A minibinder against a Gemmatimonadota DUF4878 protein

The starting design was a 75-residue helical minibinder that laid its first two helices, and the loop between them, against a DUF4878 domain-containing protein from an unclassified Gemmatimonadota bacterium.

Target sequence: MKRRLAMMLLLLAGSAACSKNPGPGGPEPQSMNESLTQFLAAVKANDQKHMGELWGTERGPAANSMNRDALRQRLAVIQKYLDHTGYRVIEGPLLVPGRDELRTYRVELQRDKCNQVQPIDVVRTHSGGWLVYDVHLEAAGSPGRCPPTAQTTGTPP

Starting binder sequence: SKEELKEMMKIAINIYKDQKENPGGEDRFSNAELKVIVKHLIEDAKEMGLDDKEGKELIAKLKKILKDVEEIMAQ

Backbone model:
Amino acid sequence: MKRRLAMMLLLLAGSAACSKNPGPGGPEPQSMNESLTQFLAAVKANDQKHMGELWGTERGPAANSMNRDALRQRLAVIQKYLDHTGYRVIEGPLLVPGRDELRTYRVELQRDKCNQVQPIDVVRTHSGGWLVYDVHLEAAGSPGRCPPTAQTTGTPP
Amino acid sequence: SKEELKEMMKIAINIYKDQKENPGGEDRFSNAELKVIVKHLIEDAKEMGLDDKEGKELIAKLKKILKDVEEIMAQ
């Protein structure tokens, strides 16, 4: 009941789409772009708790369903692969054939030695928000290492 | 550092084990992703000269995992 007053204040403040009470780990992003940008910000900050609230499936964030240690281990890997000094969305959100709930972005991750164009999918959840779904690590270059002879020669023409 | 690399190697081994034991889950790395991760860790360990007993043991485990993942993907 006391949280209904806070929701009423939000309505008075601008009629923004009211979020429901946050579940464990905070509210889901309400747009595709927010899901992506918040996730990449959490990666850059090495905020693995927040990453787990932003990574998931149509059923919700991984933080709500995955064993805590299993999640931390996967997020540690994802953080190493997607760490960056900055990024630029090159393309997206694009439709994914056969998966109406998915959208894909192509993101240039800016790193000291190798820039990497990385596909990243986001998914519409059953509750109507958006989460990062697939970061496609099979397409990633080595996180701390490019091939020694090819790193600087791999810059875009 | 060598210690951070060993930690990442242990993490990858544990992820593989967990996914083998629980094959039906969502929010998992694909076999293609596991292959890439494990290959990179073996290469990193070789480049860093991870020569101690623990390092050699971790490399051997990752090589076994890589072979297993490659065999699964070839099916």

Binder helix 1 ran along the target helix bearing Gln73, Arg74, Val77 and Lys80. The loop reached toward the target's Arg59 and Met66, and helix 2 crossed Leu137, Glu138 and Tyr81 to meet Arg145. All structures and outcomes here come from computational prediction, and none was confirmed by experiment.

The first mutant was I15M, in binder helix 1, where Ile15 rested against the target's Gln73 and Arg74. Relative to the starting design, it sharply lowered predicted affinity. Methionine kept only the Arg74 contact, and although the binder's Phe29 picked up the target's Trp55, its Asp18 lost a salt bridge to Arg74. A compact, branched side chain probably braces this patch better than a flexible one.

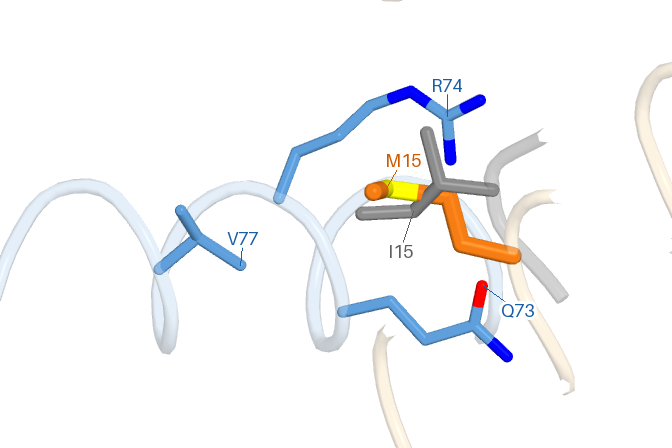
I15M is shown with the old side chain in gray, the new one in orange, and target residues Gln73, Arg74 and Val77 in blue. The close-ups each come from a single predicted structure, whose polar contacts are dashed; some don't hold up in repeat predictions, and the text doesn't count them.

A turn earlier, I11Q replaced an isoleucine that leaned on the target's Gln73. Predicted binding was weaker than for the starting design. Glutamine only grazed Gln73, Ala76 and Val77, and the binder's Met8 lost touch with Val77. New contacts from the binder's Asp27 and Glu43 did not compensate, suggesting that this spot prefers nonpolar packing to an amide.

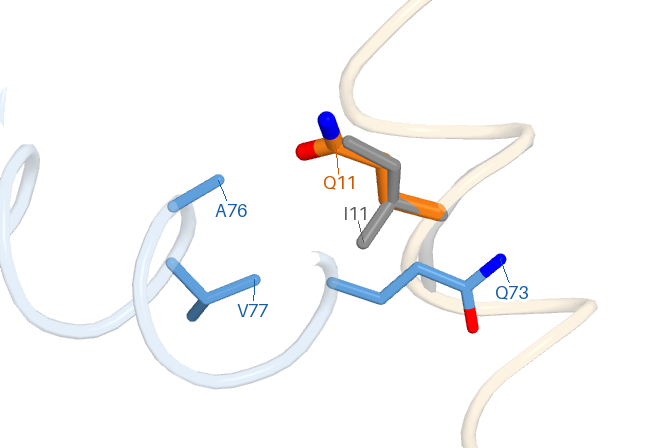
I11Q is shown with target residues Gln73, Ala76 and Val77.

In helix 2, I37L altered a side chain seated against the target's Val77 and Tyr81. With this change, modelled affinity fell steeply. Leucine touched the same residues, so the contacts do not explain the loss. Perhaps the fit depends on branching close to the backbone.

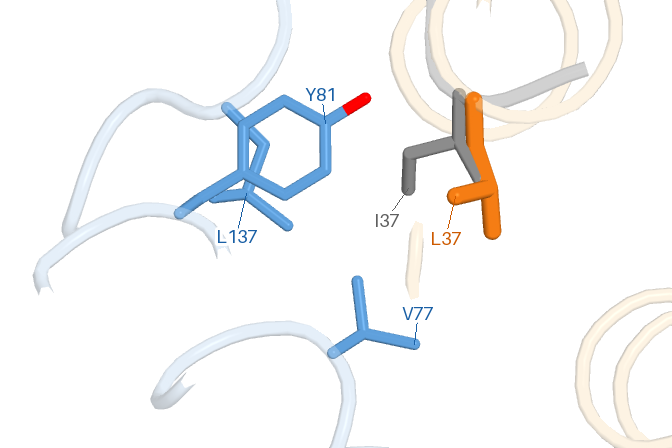
I37L is shown with target residues Val77, Tyr81 and Leu137.

Farther along helix 2, D44Q replaced an aspartate that just brushed the target's Ser142. The mutant was expected to hold the target about as tightly as before. Glutamine hydrogen-bonded to Ser142 and the Pro143 backbone, while the binder's Glu43 paired with Arg145. Such bonds may do little more than replace those made with water.

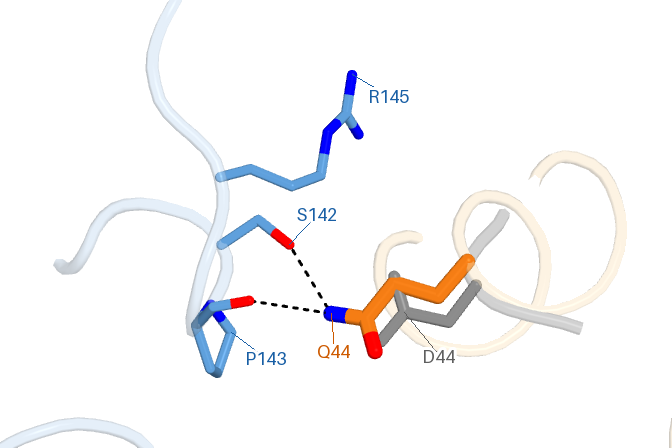
D44Q is shown with target residues Ser142, Pro143 and Arg145.

E33L removed a helix 2 glutamate that lay against the target's Leu137 and Glu138 and hydrogen-bonded to the Leu137 backbone, close to the like charges of Asp134 and Glu138. The change seemed to hurt predicted binding. Leucine kept the packing but could not make the hydrogen bond, and the binder's Phe29 lost contact with Leu137. That anchoring apparently outweighed any relief from repulsion.

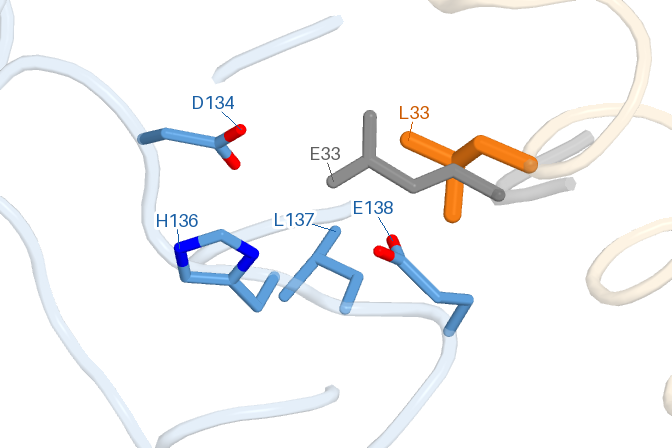
E33L is shown with target residues Asp134, His136, Leu137 and Glu138.

In the binder's loop, F29L replaced a ring nestled among the target's Arg74, Val77, Ile78 and Leu137. It greatly reduced computed affinity. Leucine reached only Arg74, and a new salt bridge from the binder's Glu43 to Arg145 was no substitute. The smaller side chain presumably left a largely hydrophobic pocket underfilled.

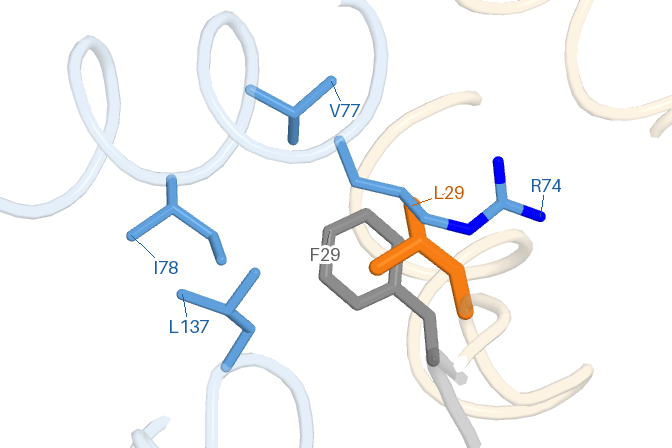
F29L is shown with target residues Arg74, Val77, Ile78 and Leu137.

G24E put a charge at a loop position with no consistent target contact. Predicted binding strength was about level with that of the starting design. The glutamate found no steady partner either, which probably explains the indifference.

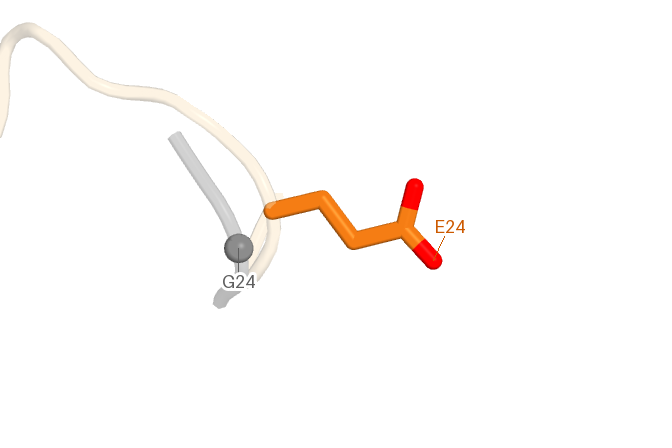
G24E is shown with no target residue close enough to draw.

F29Y added a hydroxyl to the binder ring that sat among the target's Arg74, Val77, Ile78 and Leu137. Here modelled affinity dropped a long way. Tyrosine hydrogen-bonded to the Arg74 backbone and kept most of the packing, but lost Ile78. Together with the leucine result, this suggests a pocket that needs a full ring yet has no good place for a polar tip.

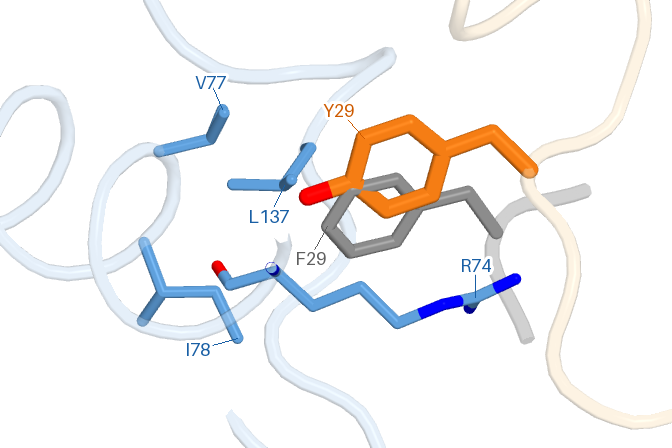
F29Y is shown with target residues Arg74, Val77, Ile78 and Leu137.

D27N neutralized a loop aspartate that touched the target's Met66. The mutant was predicted to hold the target more tightly, and it became the best design so far, the basis for the next changes. Asparagine kept Met66, added Trp55, Gly56 and Ala62, and hydrogen-bonded to the Gly56 backbone. A neutral side chain is probably easier than a carboxylate to draw out of water against this mostly nonpolar surface.

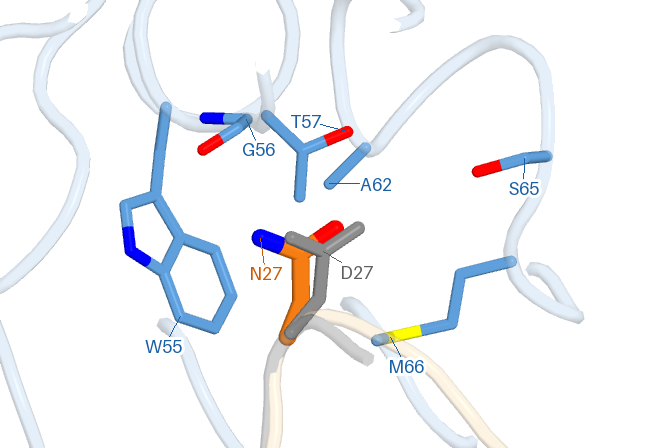
D27N is shown with target residues Trp55, Gly56, Thr57, Ala62, Ser65 and Met66.

Back in helix 1, M8F replaced a methionine lying over the target's Val77 and Lys80. The change seemed to do little to predicted binding. Phenylalanine kept Lys80 and exchanged Val77 for Ala76, apparently an even trade between nonpolar contacts.

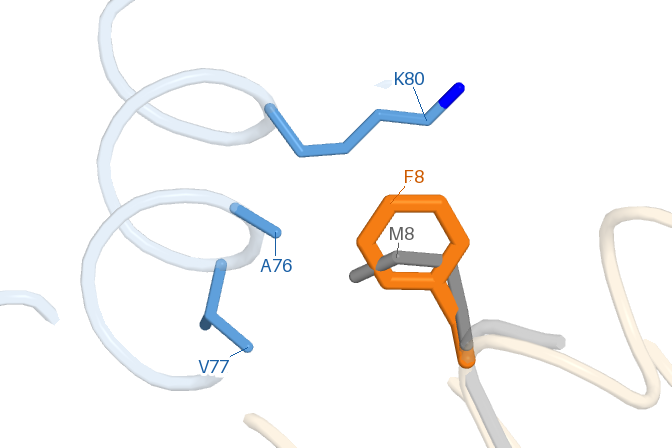
M8F is shown with target residues Ala76, Val77 and Lys80.

I72E altered binder helix 3, where the isoleucine had no lasting contact with the target. It left computed affinity near that of the best design so far. Glutamate also stayed clear of the target, so the position seems to have little bearing on the interface.

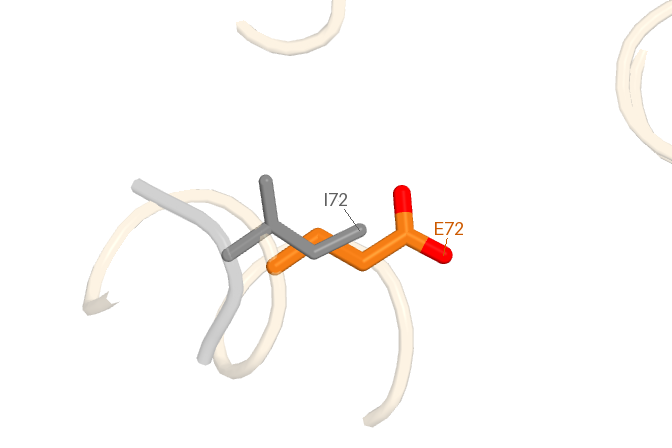
I72E is shown with no target residue near enough to draw.

N14L replaced a helix 1 asparagine that only skimmed the target's Gln73. Predicted binding strength came out much the same as for the best design so far. Leucine made firmer contact with Gln73, but covering more of a polar side chain probably offers little hydrophobic benefit.

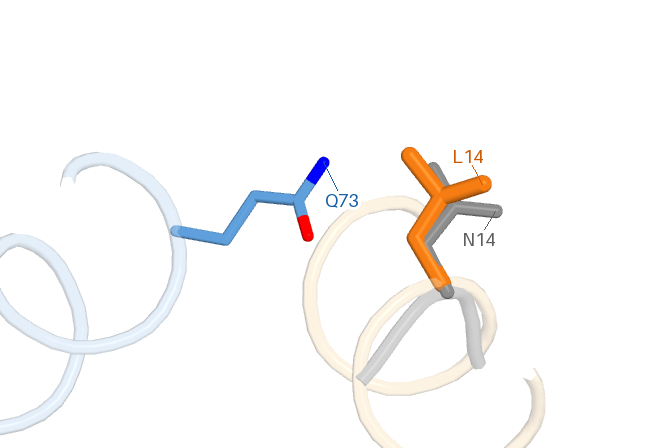
N14L is shown with target residue Gln73.

N27S shortened the loop asparagine that touched the target's Trp55, Gly56, Ala62 and Met66 and bonded to the Gly56 backbone. With serine there, modelled affinity was essentially preserved, although only the Trp55 contact remained. The earlier gain therefore probably owed more to removing aspartate's charge than to asparagine's particular contacts. Asn27 stayed in the design.

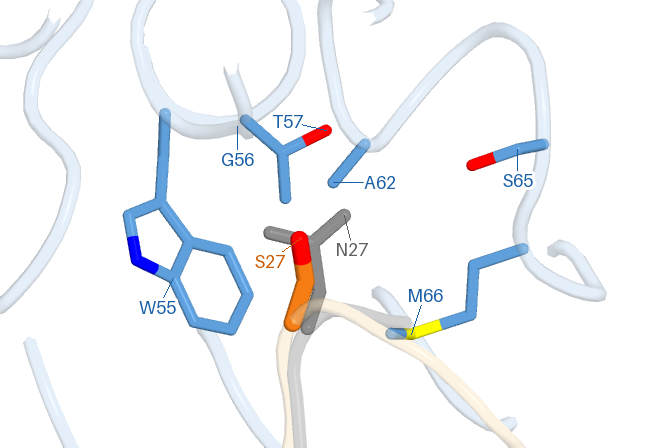
N27S is shown with target residues Trp55, Gly56, Thr57, Ala62, Ser65 and Met66.

Next door, E26D shortened a glutamate that lay against the target's Thr57, hydrogen-bonded to it, and formed a salt bridge with Arg59. The target was expected to be held about equally tightly. Aspartate kept the salt bridge and still touched Thr57, though the hydrogen bond went and the binder's Asn27 lost Ala62. Either acid seems able to reach the flexible arginine.

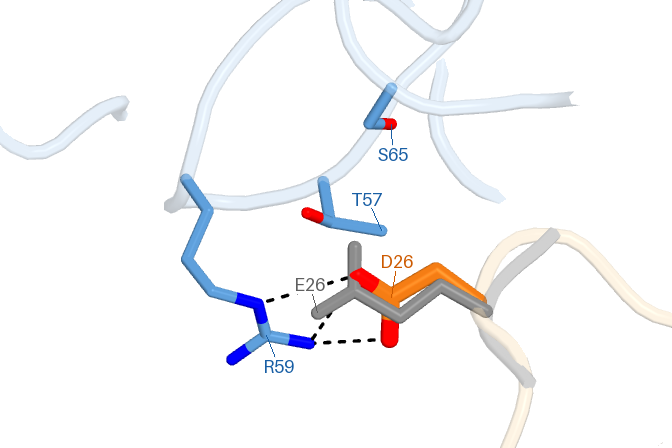
E26D is shown with target residues Thr57, Arg59 and Ser65.

A32M enlarged a helix 2 alanine that touched the target's Glu138. The change appeared to make little difference to predicted affinity. Methionine still met only Glu138, and the binder's Asn27 again lost Ala62. The added length seemingly found no hydrophobic surface to cover.

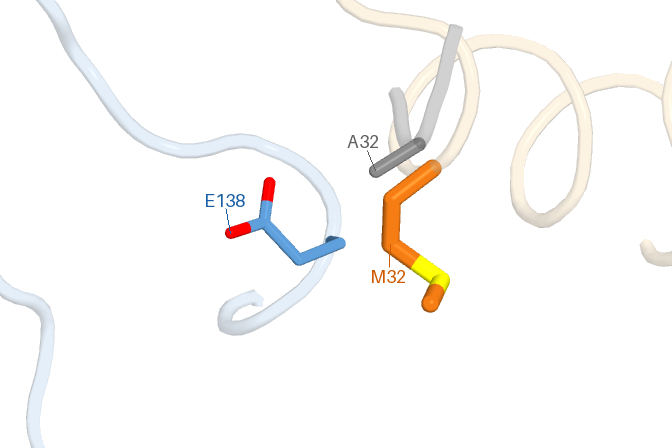
A32M is shown with target residue Glu138.

H40N replaced a helix 2 histidine that hydrogen-bonded to the target's Tyr81 and pressed against both Tyr81 and Ser142. It raised predicted affinity over the best design so far and was kept. Asparagine gave up the packing against Tyr81 but retained that hydrogen bond and the Ser142 contact, and added a hydrogen bond to the Gly141 backbone. The smaller amide may be better shaped to bridge the target's helix and this neighboring loop.

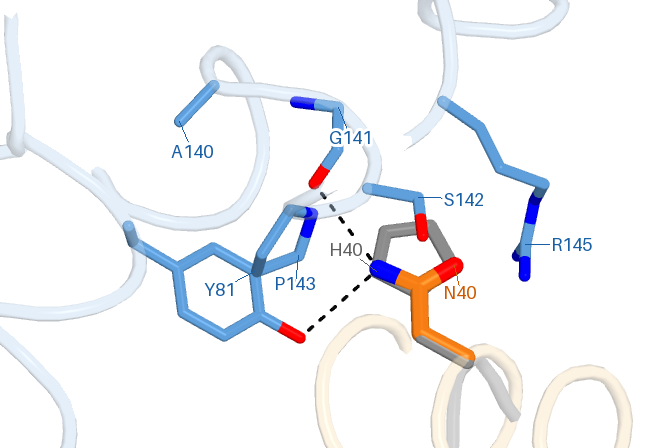
H40N is shown with target residues Tyr81, Ala140, Gly141, Ser142, Pro143 and Arg145.

The best design overall carried D27N and H40N. Its interface was modelled with confidence, and its predicted binding was far stronger than that of the starting design.

Final binder sequence: SKEELKEMMKIAINIYKDQKENPGGENRFSNAELKVIVKNLIEDAKEMGLDDKEGKELIAKLKKILKDVEEIMAQ

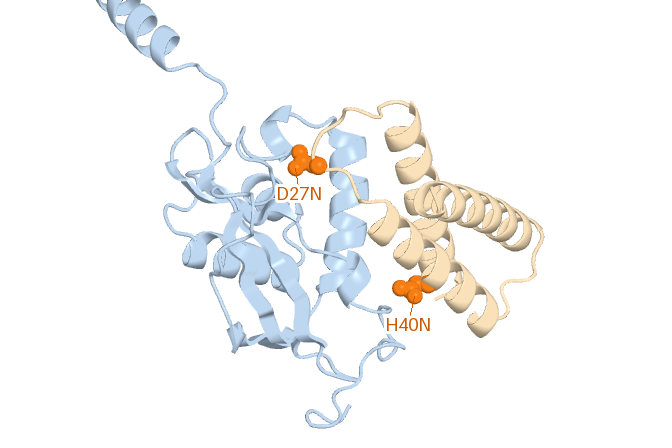
The final complex is shown with the target in pale blue, the binder in pale orange, and side chains that differ from the start as orange spheres.

Against this target, the predictions favor a closely fitted hydrophobic center: the binder's Phe29 among the target's Arg74, Val77, Ile78 and Leu137, Ile37 against Val77 and Tyr81, and Ile11 and Ile15 along Gln73 and Arg74. Even conservative swaps at 15, 29 and 37 are best avoided, as is glutamine at 11. Around that center, they favor a small neutral residue, asparagine or serine, over aspartate at 27, asparagine at 40 to link the target's Tyr81 and Gly141, and glutamate over leucine at 33 to bond with the Leu137 backbone.

Binder acids also met target arginines in the final model: Asp18 with Arg74, Glu26 with Arg59, and Glu43, Asp44 and Glu47 with Arg145. Of these, 26 tolerated aspartate and 44 tolerated glutamine, while the rest went untested. Extra bulk at 8, 14 or 32 and added charge at 24 or 72 brought no predicted benefit, so the models favor preserving the central fit and matching the polar groups around it over simply adding contacts.